The target is a DUF2188 domain-containing protein from Caulobacterales, and the sequence used here may be just one domain of it. The site lies mostly on its beta strands, with some residues from adjoining loops. The binder is an antibody Fv.

Target sequence: MDVEKPTAMQIIVAWRDNKWVVLRNTTEVGAYAYRMHAMDMARTLSAEAQADGLECYMLVREQNGRWEEYPCPKP

Starting design: VH: EVQLVQSGAEVKKPGSSVKVSCKASGYTITRLVMHWVRQAPGQGLEWIGEILTTNGLTNYNQKFKDRATLTVDKSTSTAYMELSSLRSEDTAVYYCARQEIRRGSYIQFDIWGQGTLVTVSS VL: DIQMTQSPSSVSASVGDRVTITCKASQGSRLDLAWYQQKPGKSPKLLIYAAGNLQSGVPSRFSDSGSGTDFTLTISSLQPEDFATYFCQQGYNGTNTFGGGTKVEIK

Modelled complex:
Amino acid sequence: MDVEKPTAMQIIVAWRDNKWVVLRNTTEVGAYAYRMHAMDMARTLSAEAQADGLECYMLVREQNGRWEEYPCPKP
Amino acid sequence: EVQLVQSGAEVKKPGSSVKVSCKASGYTITRLVMHWVRQAPGQGLEWIGEILTTNGLTNYNQKFKDRATLTVDKSTSTAYMELSSLRSEDTAVYYCARQEIRRGSYIQFDIWGQGTLVTVSS
Amino acid sequence: DIQMTQSPSSVSASVGDRVTITCKASQGSRLDLAWYQQKPGKSPKLLIYAAGNLQSGVPSRFSDSGSGTDFTLTISSLQPEDFATYFCQQGYNGTNTFGGGTKVEIK
């Protein structure tokens, strides 16, 4: 295993290969030209995790290059 | 004290590969981005790429994406940079540098390794 | 990618002089810049991040300014220990680029 299993689901919005990518843990679930579309997918994954009762958090690359950590929104 | 300690200097032949290690001391290598930056003799800083330590996601400078491989071993708190197909112009000091992940973070590399000289010559 | 053009490439100055170093971005808005000092044979040391945030232990004679594409590092009164090379950095869209460096030499 190249990556340790997380204790909570990680939703990641990042930049790779000139696209905005969205990962669920280590699995890429989408790639987008625009950050806002990647964020829409991240919110969809967050809503799905909440509906399933899973703990989750988001790690988001901002446009200026910094990283932010957000809790997944509560219902 | 938080430190990044890199492996020792290497002399390599053209066409070979080098793997530089960067071990975190004084904390666990989690929830951060490890960057790799090189500096040829008398030159400026050139960013190679980054690895997100939470899941191993990499992002490379396009110049290096076909030759550089970044990895992390969380159990030993060690990051690695491997550069293949070495040429003489790859002679440089290679640094690791951390960027923390937290709310309100900024683009800044606040802790740097001491550097690893890689010399590529025949 | 955003290119950072740093000037001057070198400057010779006396202790007590005001030194100004400029970085210009080829494009972009809302750039976060960081500034680094590097002494010969040493790794870079973070000085300033996010426009005006001095790293712990950095003397107040260091300051930065700028917005948009034009950024400046100022040393208000040069000291002998400020002999070094200085670099700016930005990371828009997760691609990091550094300025070419400015070598500050004391006369």

All the structures and outcomes described here are computed predictions, not laboratory measurements. Binder residues are marked HC (heavy chain) or LC (light chain), and unmarked residues belong to the target. Numbering runs sequentially along each chain, without an antibody scheme.

At the start, HC V33, HC L52 and HC I101, one from each heavy-chain CDR, gather around the target's W67. HC E50 forms a salt bridge with R61, and HC R31 forms another with E69, while the light chain meets Q63 and N64. Each candidate is compared with the working design, meaning the best one so far.

## Candidate 1: HC N55A

HC N55A, in CDR-H2, is predicted to improve binding. The asparagine lies against I12 and hydrogen bonds to the backbone of N25, whereas alanine rests on T26. Elsewhere, HC E50 gains a hydrogen bond to W67, HC T54 gains one to Q10, and HC L52 reaches L59, although some other contacts lapse. The smaller side chain may let the loop settle better. The edit enters the working design.

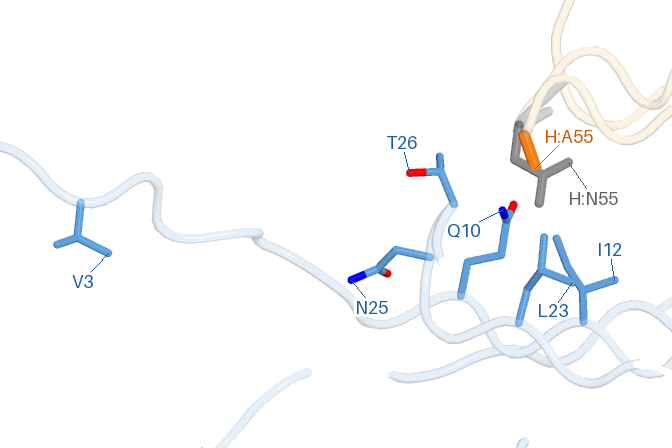
HC N55A is shown near I12, N25 and T26, with the old side chain in gray, the new one in orange and target residues in blue. These views use one predicted model apiece and draw its polar contacts as dashes; only those that persist from model to model count as bonds in the text.

## Candidate 2: HC R103L/Y106H

The CDR-H3 pair HC R103L/Y106H is predicted to impair binding and is dropped. Arginine rests against P71, while leucine only grazes E69, Y70 and P71. Histidine keeps the tyrosine's contact with R66, though with a smaller ring. Either edit could be responsible.

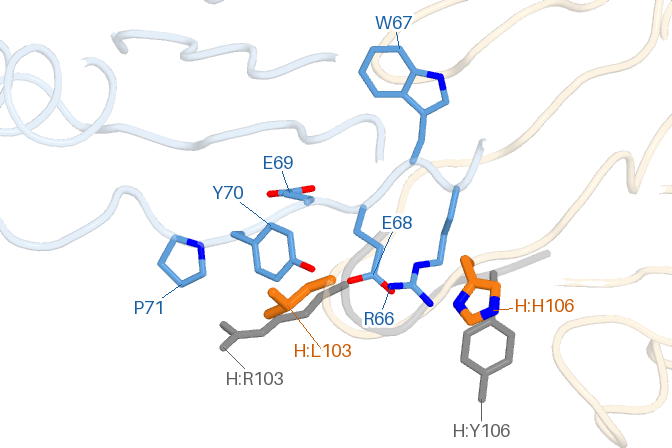
HC R103L/Y106H is shown beside the target stretch from R66 to P71.

## Candidate 3: HC I101N

HC I101N, also in CDR-H3, is predicted to impair binding. Isoleucine spreads across L59, W67, E68 and E69, and asparagine replaces that coverage with a hydrogen bond to E69. HC G104 also loses its backbone bond to E68, and HC Y106 leaves R66. A polar amide seems a poor substitute for hydrocarbon beside leucine and tryptophan. Isoleucine stays.

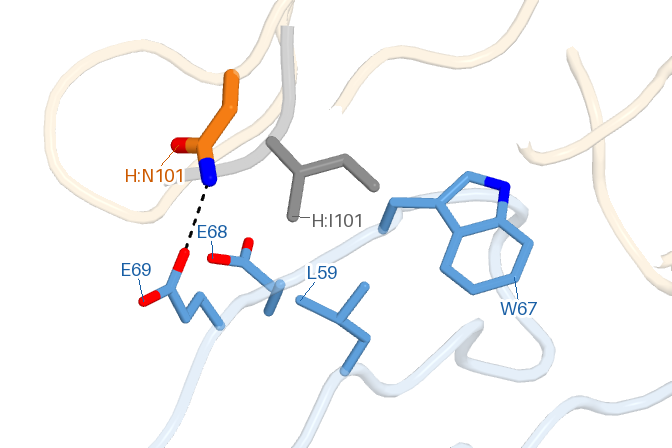
HC I101N is shown with L59, W67, E68 and E69.

## Candidate 4: HC E50I/L57I

In CDR-H2, HC E50I/L57I is predicted to impair binding severely, and neither edit is kept. In the working design, HC E50 pairs with R61 and hydrogen bonds to W67, while HC L57 leans on R16. The candidate cannot be placed reliably on the target, so its contacts are unknown. Removing the charged partner of R61 is a plausible cause, but that edit is not tested alone.

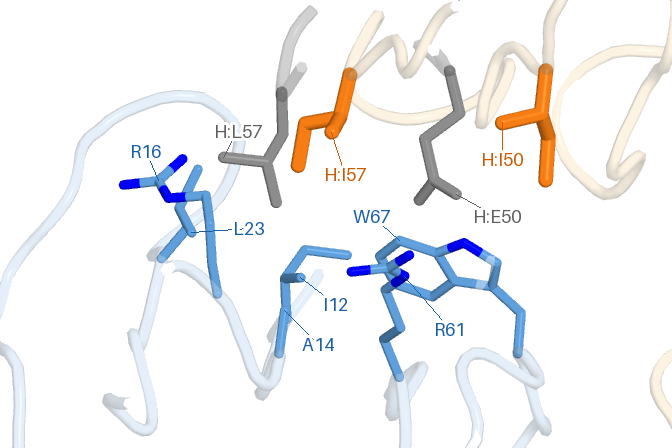
HC E50I/L57I is shown with R16, L23, R61 and W67.

## Candidate 5: LC N93R

With LC N93R in CDR-L3, predicted binding is about the same. Asparagine's hydrogen bonds to W15 and Q63 go, apart from the backbone-to-backbone bond with Q63, which arginine retains. HC N59 also leaves R16. The lost contacts appear to add little on balance, and the working design is unchanged.

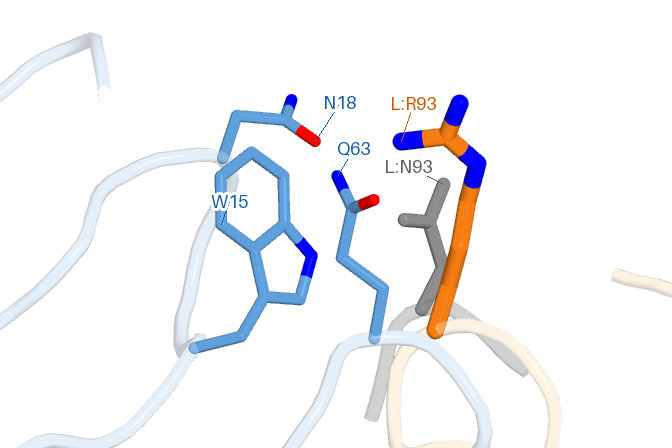
LC N93R is shown near W15, N18 and Q63.

## Candidate 6: HC R31T/I101M

HC R31T/I101M, spanning CDR-H1 and CDR-H3, is predicted to impair binding. Threonine touches L59 but gives up arginine's contact with Y57 and salt bridge to E69. Methionine holds L59 and W67 but not E68 or E69, and HC G104 loses its bond to E68. A looser grip on this acidic stretch may outweigh a new hydrogen bond from LC D32 to N64. The pair is set aside.

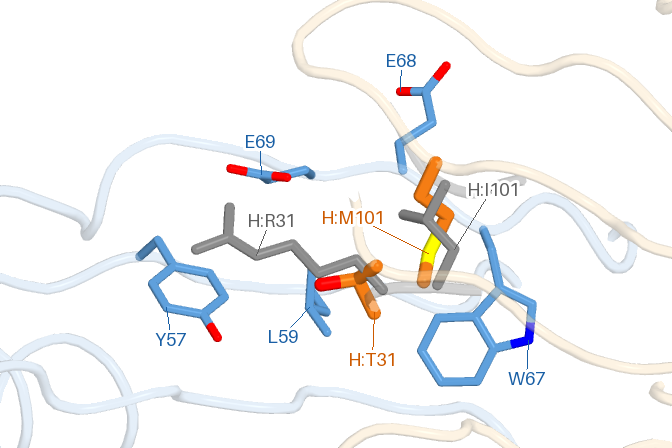
HC R31T/I101M is shown with Y57, L59, W67, E68 and E69.

## Candidate 7: HC R103I

HC R103I leaves predicted binding essentially level and is not adopted. Isoleucine lies on E69, whereas arginine lies on P71. Meanwhile HC L57 reaches W67, and HC N59 shifts from R16 to R61. A positive charge therefore seems dispensable here in this design, which casts some suspicion on HC Y106H in candidate 2, although leucine and isoleucine need not behave alike.

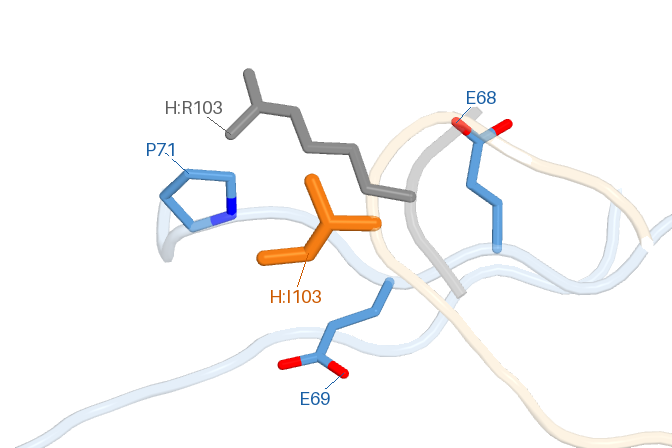
HC R103I is shown beside E68, E69 and P71.

## Candidate 8: HC G104H

Adding a side chain to CDR-H3 through HC G104H makes little difference to predicted binding. Both residues hydrogen bond to E68 through the backbone, which probably explains why so large a change in size is tolerated. The working design keeps glycine.

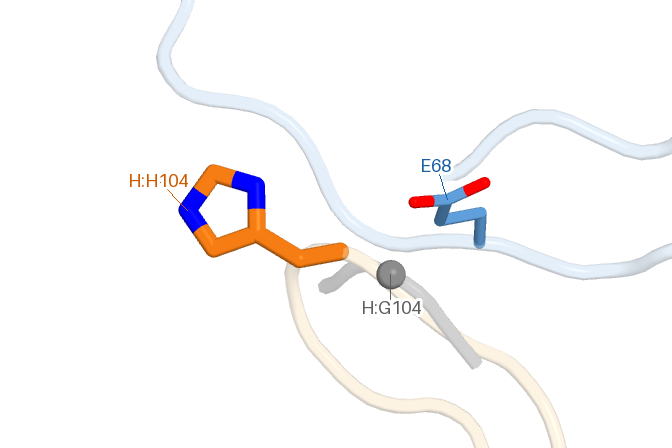
HC G104H is shown next to E68.

## Candidate 9: HC N59G/I101M

HC N59G/I101M is predicted to impair binding greatly and is discarded. In CDR-H2, asparagine sits against R16, which glycine hardly reaches. Methionine again misses E68 and E69, and LC G91 loses its backbone bond with G65. Glycine may also loosen CDR-H2, but the loss cannot be divided between the edits.

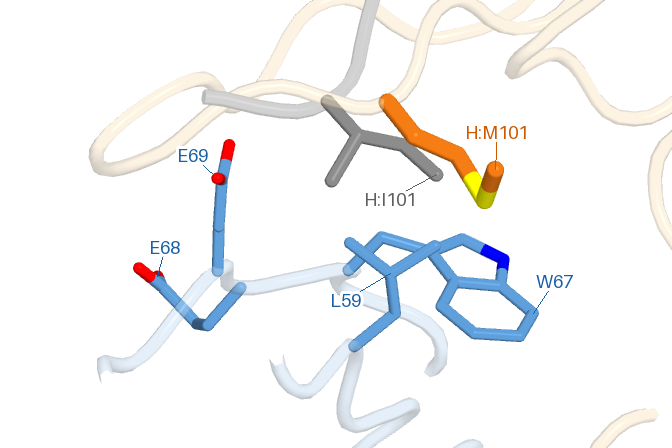
HC I101M is shown with L59, W67, E68 and E69.

## Candidate 10: HC L57I/LC G94D

Together, HC L57I/LC G94D are predicted to impair binding. Isoleucine contacts I12 and L23 instead of R16. In CDR-L3, aspartate forms a salt bridge with R61 in place of glycine's backbone hydrogen bond, while LC G91 loses G65 and LC Y92 loses Q63. Since R61 already pairs with HC E50, another acid may offer too little to pay for the rearrangement. Neither edit goes forward.

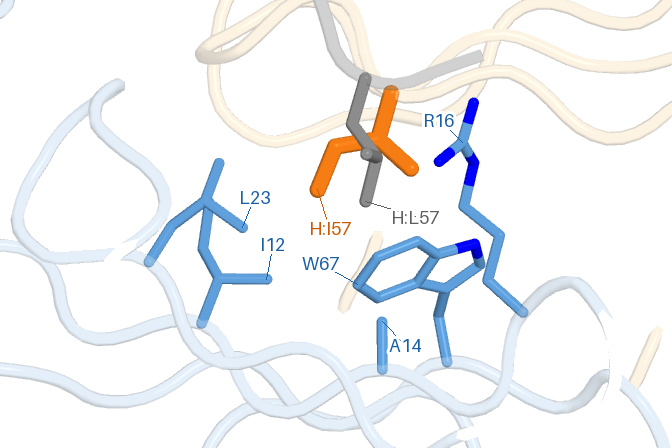
HC L57I is shown among I12, R16, L23 and W67.

## Candidate 11: HC A55S/LC Y92S

HC A55S/LC Y92S is predicted to impair binding, so the working design stands. Alanine's contact with T26 and tyrosine's contacts with Q63 and N64 all fade to glancing ones. LC D32 gains a hydrogen bond to N64, but HC G104 loses its bond to E68. The small polar serines may simply pack less well, at either position or both.

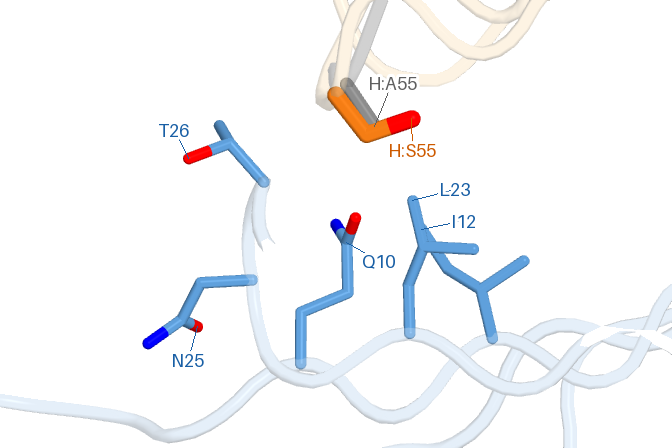
HC A55S is shown near Q10, I12, N25 and T26.

## Candidate 12: LC D32N

Removing a charge from CDR-L1 with LC D32N is predicted to impair binding. Aspartate only brushes N64 and R66, while asparagine settles against N64. Across the interface, however, the hydrogen bonds from HC E50 to W67 and HC T58 to R16 disappear, as does the contact of HC L52 with L59. The acid may offer a longer-range attraction to R66, and it is retained.

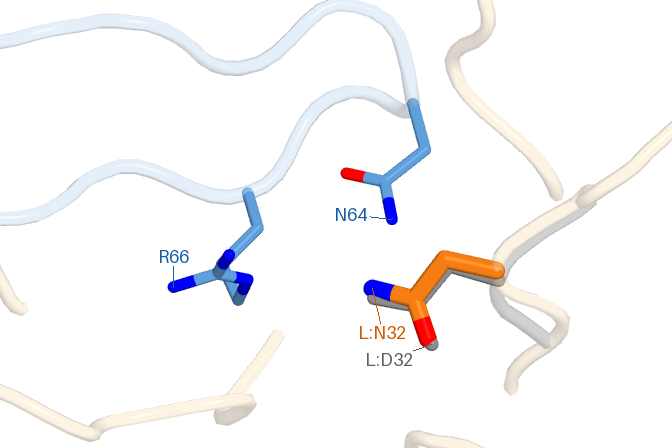
LC D32N is shown with N64 and R66.

## Candidate 13: HC A55D/S105G

HC A55D/S105G is predicted to impair binding sharply and is left behind. Aspartate keeps T26 and adds I12, while HC position 105 in CDR-H3 makes only marginal contact before and after. The contacts alone do not explain so large an effect. Placing a charge against nonpolar I12 could be costly, as could the extra flexibility of glycine.

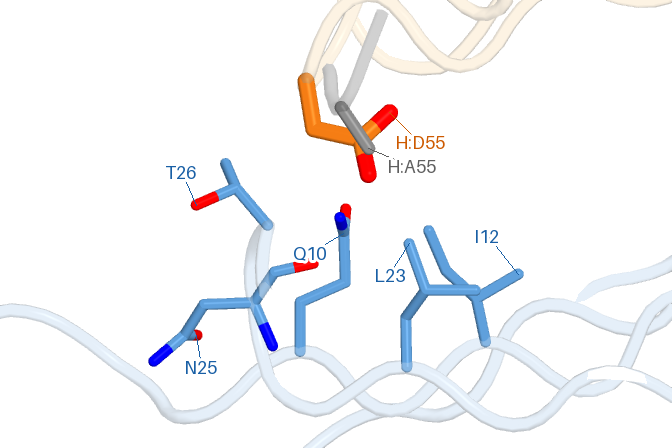
HC A55D is shown near I12, L23 and T26.

## Candidate 14: HC T54S/LC Q55Y

HC T54S/LC Q55Y is predicted to improve binding, and both edits join the working design. In CDR-H2, serine preserves threonine's hydroxyl and the hydrogen bond to Q10. LC position 55, in CDR-L2, has no stable contact with the target as either residue, and LC G91 loses its backbone bond with G65. These contacts do not account for the gain or show which edit supplies it.

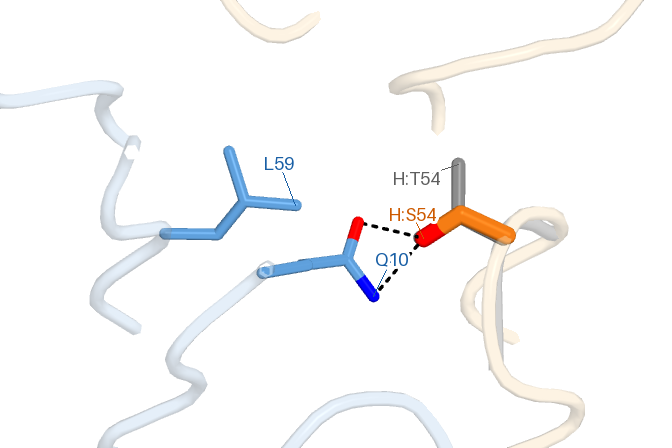
HC T54S is shown with Q10 and L59.

## Candidate 15: HC I101M/Y106P

Within CDR-H3, HC I101M/Y106P is predicted to impair binding. Methionine keeps L59, W67 and E68 but lets go of E69, while proline retains R66 and adds E68. The backbone bonds from HC R102 to E69 and HC G104 to E68 are lost. Proline's constrained backbone may distort the loop, though methionine could also contribute. The pair is not kept.

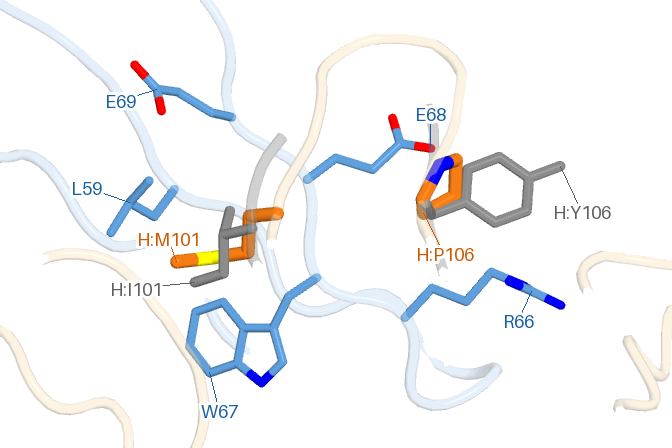
HC I101M/Y106P is shown with L59 and the stretch from R66 to E69.

## Candidate 16: HC L52V/LC G91L

Shrinking one side chain and adding another, HC L52V/LC G91L is predicted to improve binding. In CDR-H2, valine keeps W67 but gives up I12 and L59; nearby, HC L57 reaches W67, HC T58 gains a hydrogen bond to R16, and HC A55 leaves T26. In CDR-L3, leucine lies across N64, G65 and R66, where glycine scarcely meets the target. Filling that space is a plausible source of the gain, although neither edit is isolated. Both are carried forward.

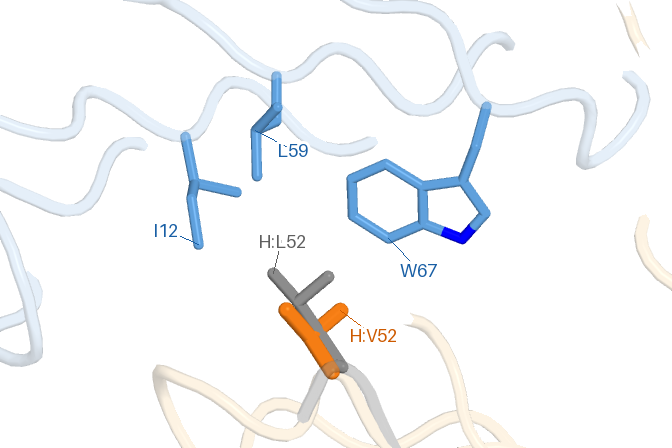
HC L52V is shown with I12, L59 and W67.

## Candidate 17: LC Y92T

Predicted binding holds roughly steady with LC Y92T. In the present working design the tyrosine only skims N64, and threonine does likewise, so the ring seems to have little left to contribute. Elsewhere, HC S105 gains a hydrogen bond to the backbone of W67, while HC R103 loses its salt bridge to E69 and contact with P71. Tyrosine remains.

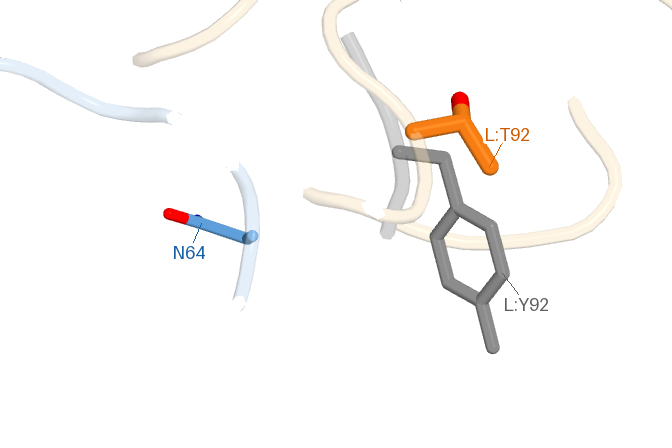
LC Y92T is shown next to N64.

## Candidate 18: HC V33I/R103W

HC V33I/R103W is predicted to impair binding and is not taken up. In CDR-H1, isoleucine meets W67 as valine does. Tryptophan stays against E69 but lacks arginine's salt bridge and contact with P71. Hydrogen bonds from HC T58 to R16 and HC G104 to E68 also go, and LC L91 leaves N64. Because candidate 7 tolerates losing this arginine in an earlier design, added bulk at either position may matter more than charge.

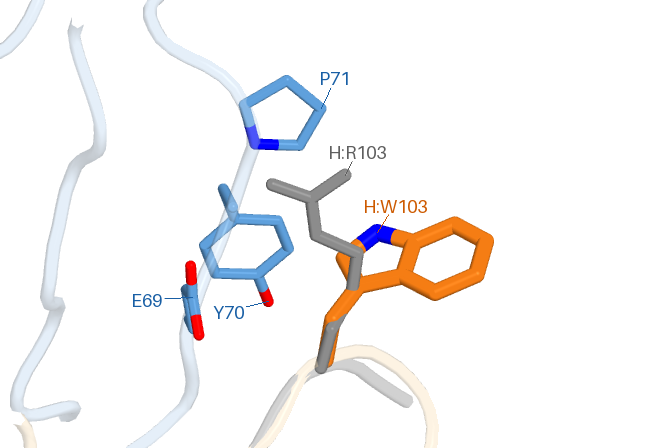
HC R103W is shown beside E69, Y70 and P71.

## The final design and what the target favors

The best design is candidate 16, which carries HC L52V/T54S/N55A and LC Q55Y/G91L. Together these edits are predicted to improve binding greatly over the start, and the interface is modelled with confidence.

Final design: VH: EVQLVQSGAEVKKPGSSVKVSCKASGYTITRLVMHWVRQAPGQGLEWIGEIVTSAGLTNYNQKFKDRATLTVDKSTSTAYMELSSLRSEDTAVYYCARQEIRRGSYIQFDIWGQGTLVTVSS VL: DIQMTQSPSSVSASVGDRVTITCKASQGSRLDLAWYQQKPGKSPKLLIYAAGNLYSGVPSRFSDSGSGTDFTLTISSLQPEDFATYFCQQLYNGTNTFGGGTKVEIK

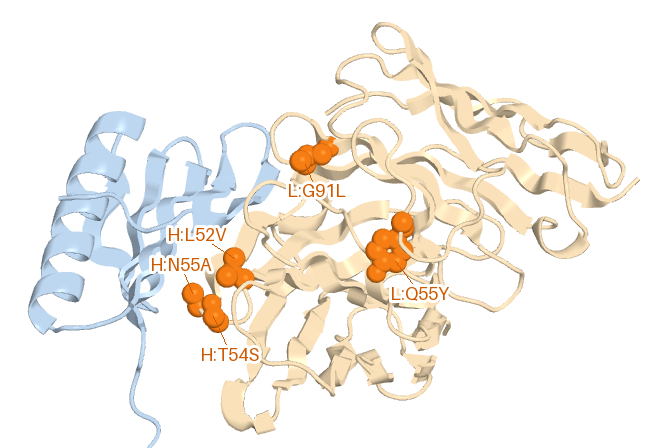
The whole final complex is shown with the target in pale blue, the binder in pale orange and side chains that differ from the start as orange spheres.

The predictions favor an aliphatic cluster around W67, supplied by HC V33, HC V52, HC L57 and HC I101. Isoleucine suits HC position 101, where it also covers L59, E68 and E69. Asparagine there is predicted to impair binding, as is every candidate containing methionine, though methionine never appears alone.

Around this core, the models favor complementary charges: HC E50 with R61, HC R31 with E69, and LC D32 with R66. Of these, only LC D32 is tested by itself. Small, uncharged residues suit HC positions 54 and 55, with a hydroxyl facing Q10 at the former and alanine at the latter. Leucine at LC position 91, introduced alongside HC V52, covers N64 through R66.

Backbone hydrogen bonds from HC R102 and HC G104 hold CDR-H3 against E69 and E68, so the loop's shape appears worth preserving. Some side chains are freer: HC R103I, HC G104H, LC Y92T and LC N93R each leave predicted binding about level where tried. The predictions argue against making the core polar or removing the acid near R66. Less directly, because the edits come in pairs, they also discourage removing HC E50 or HC R31, adding an acid at HC position 55 or LC position 94, adding bulk at HC positions 33 and 103 together, and introducing glycine or proline into the heavy-chain loops.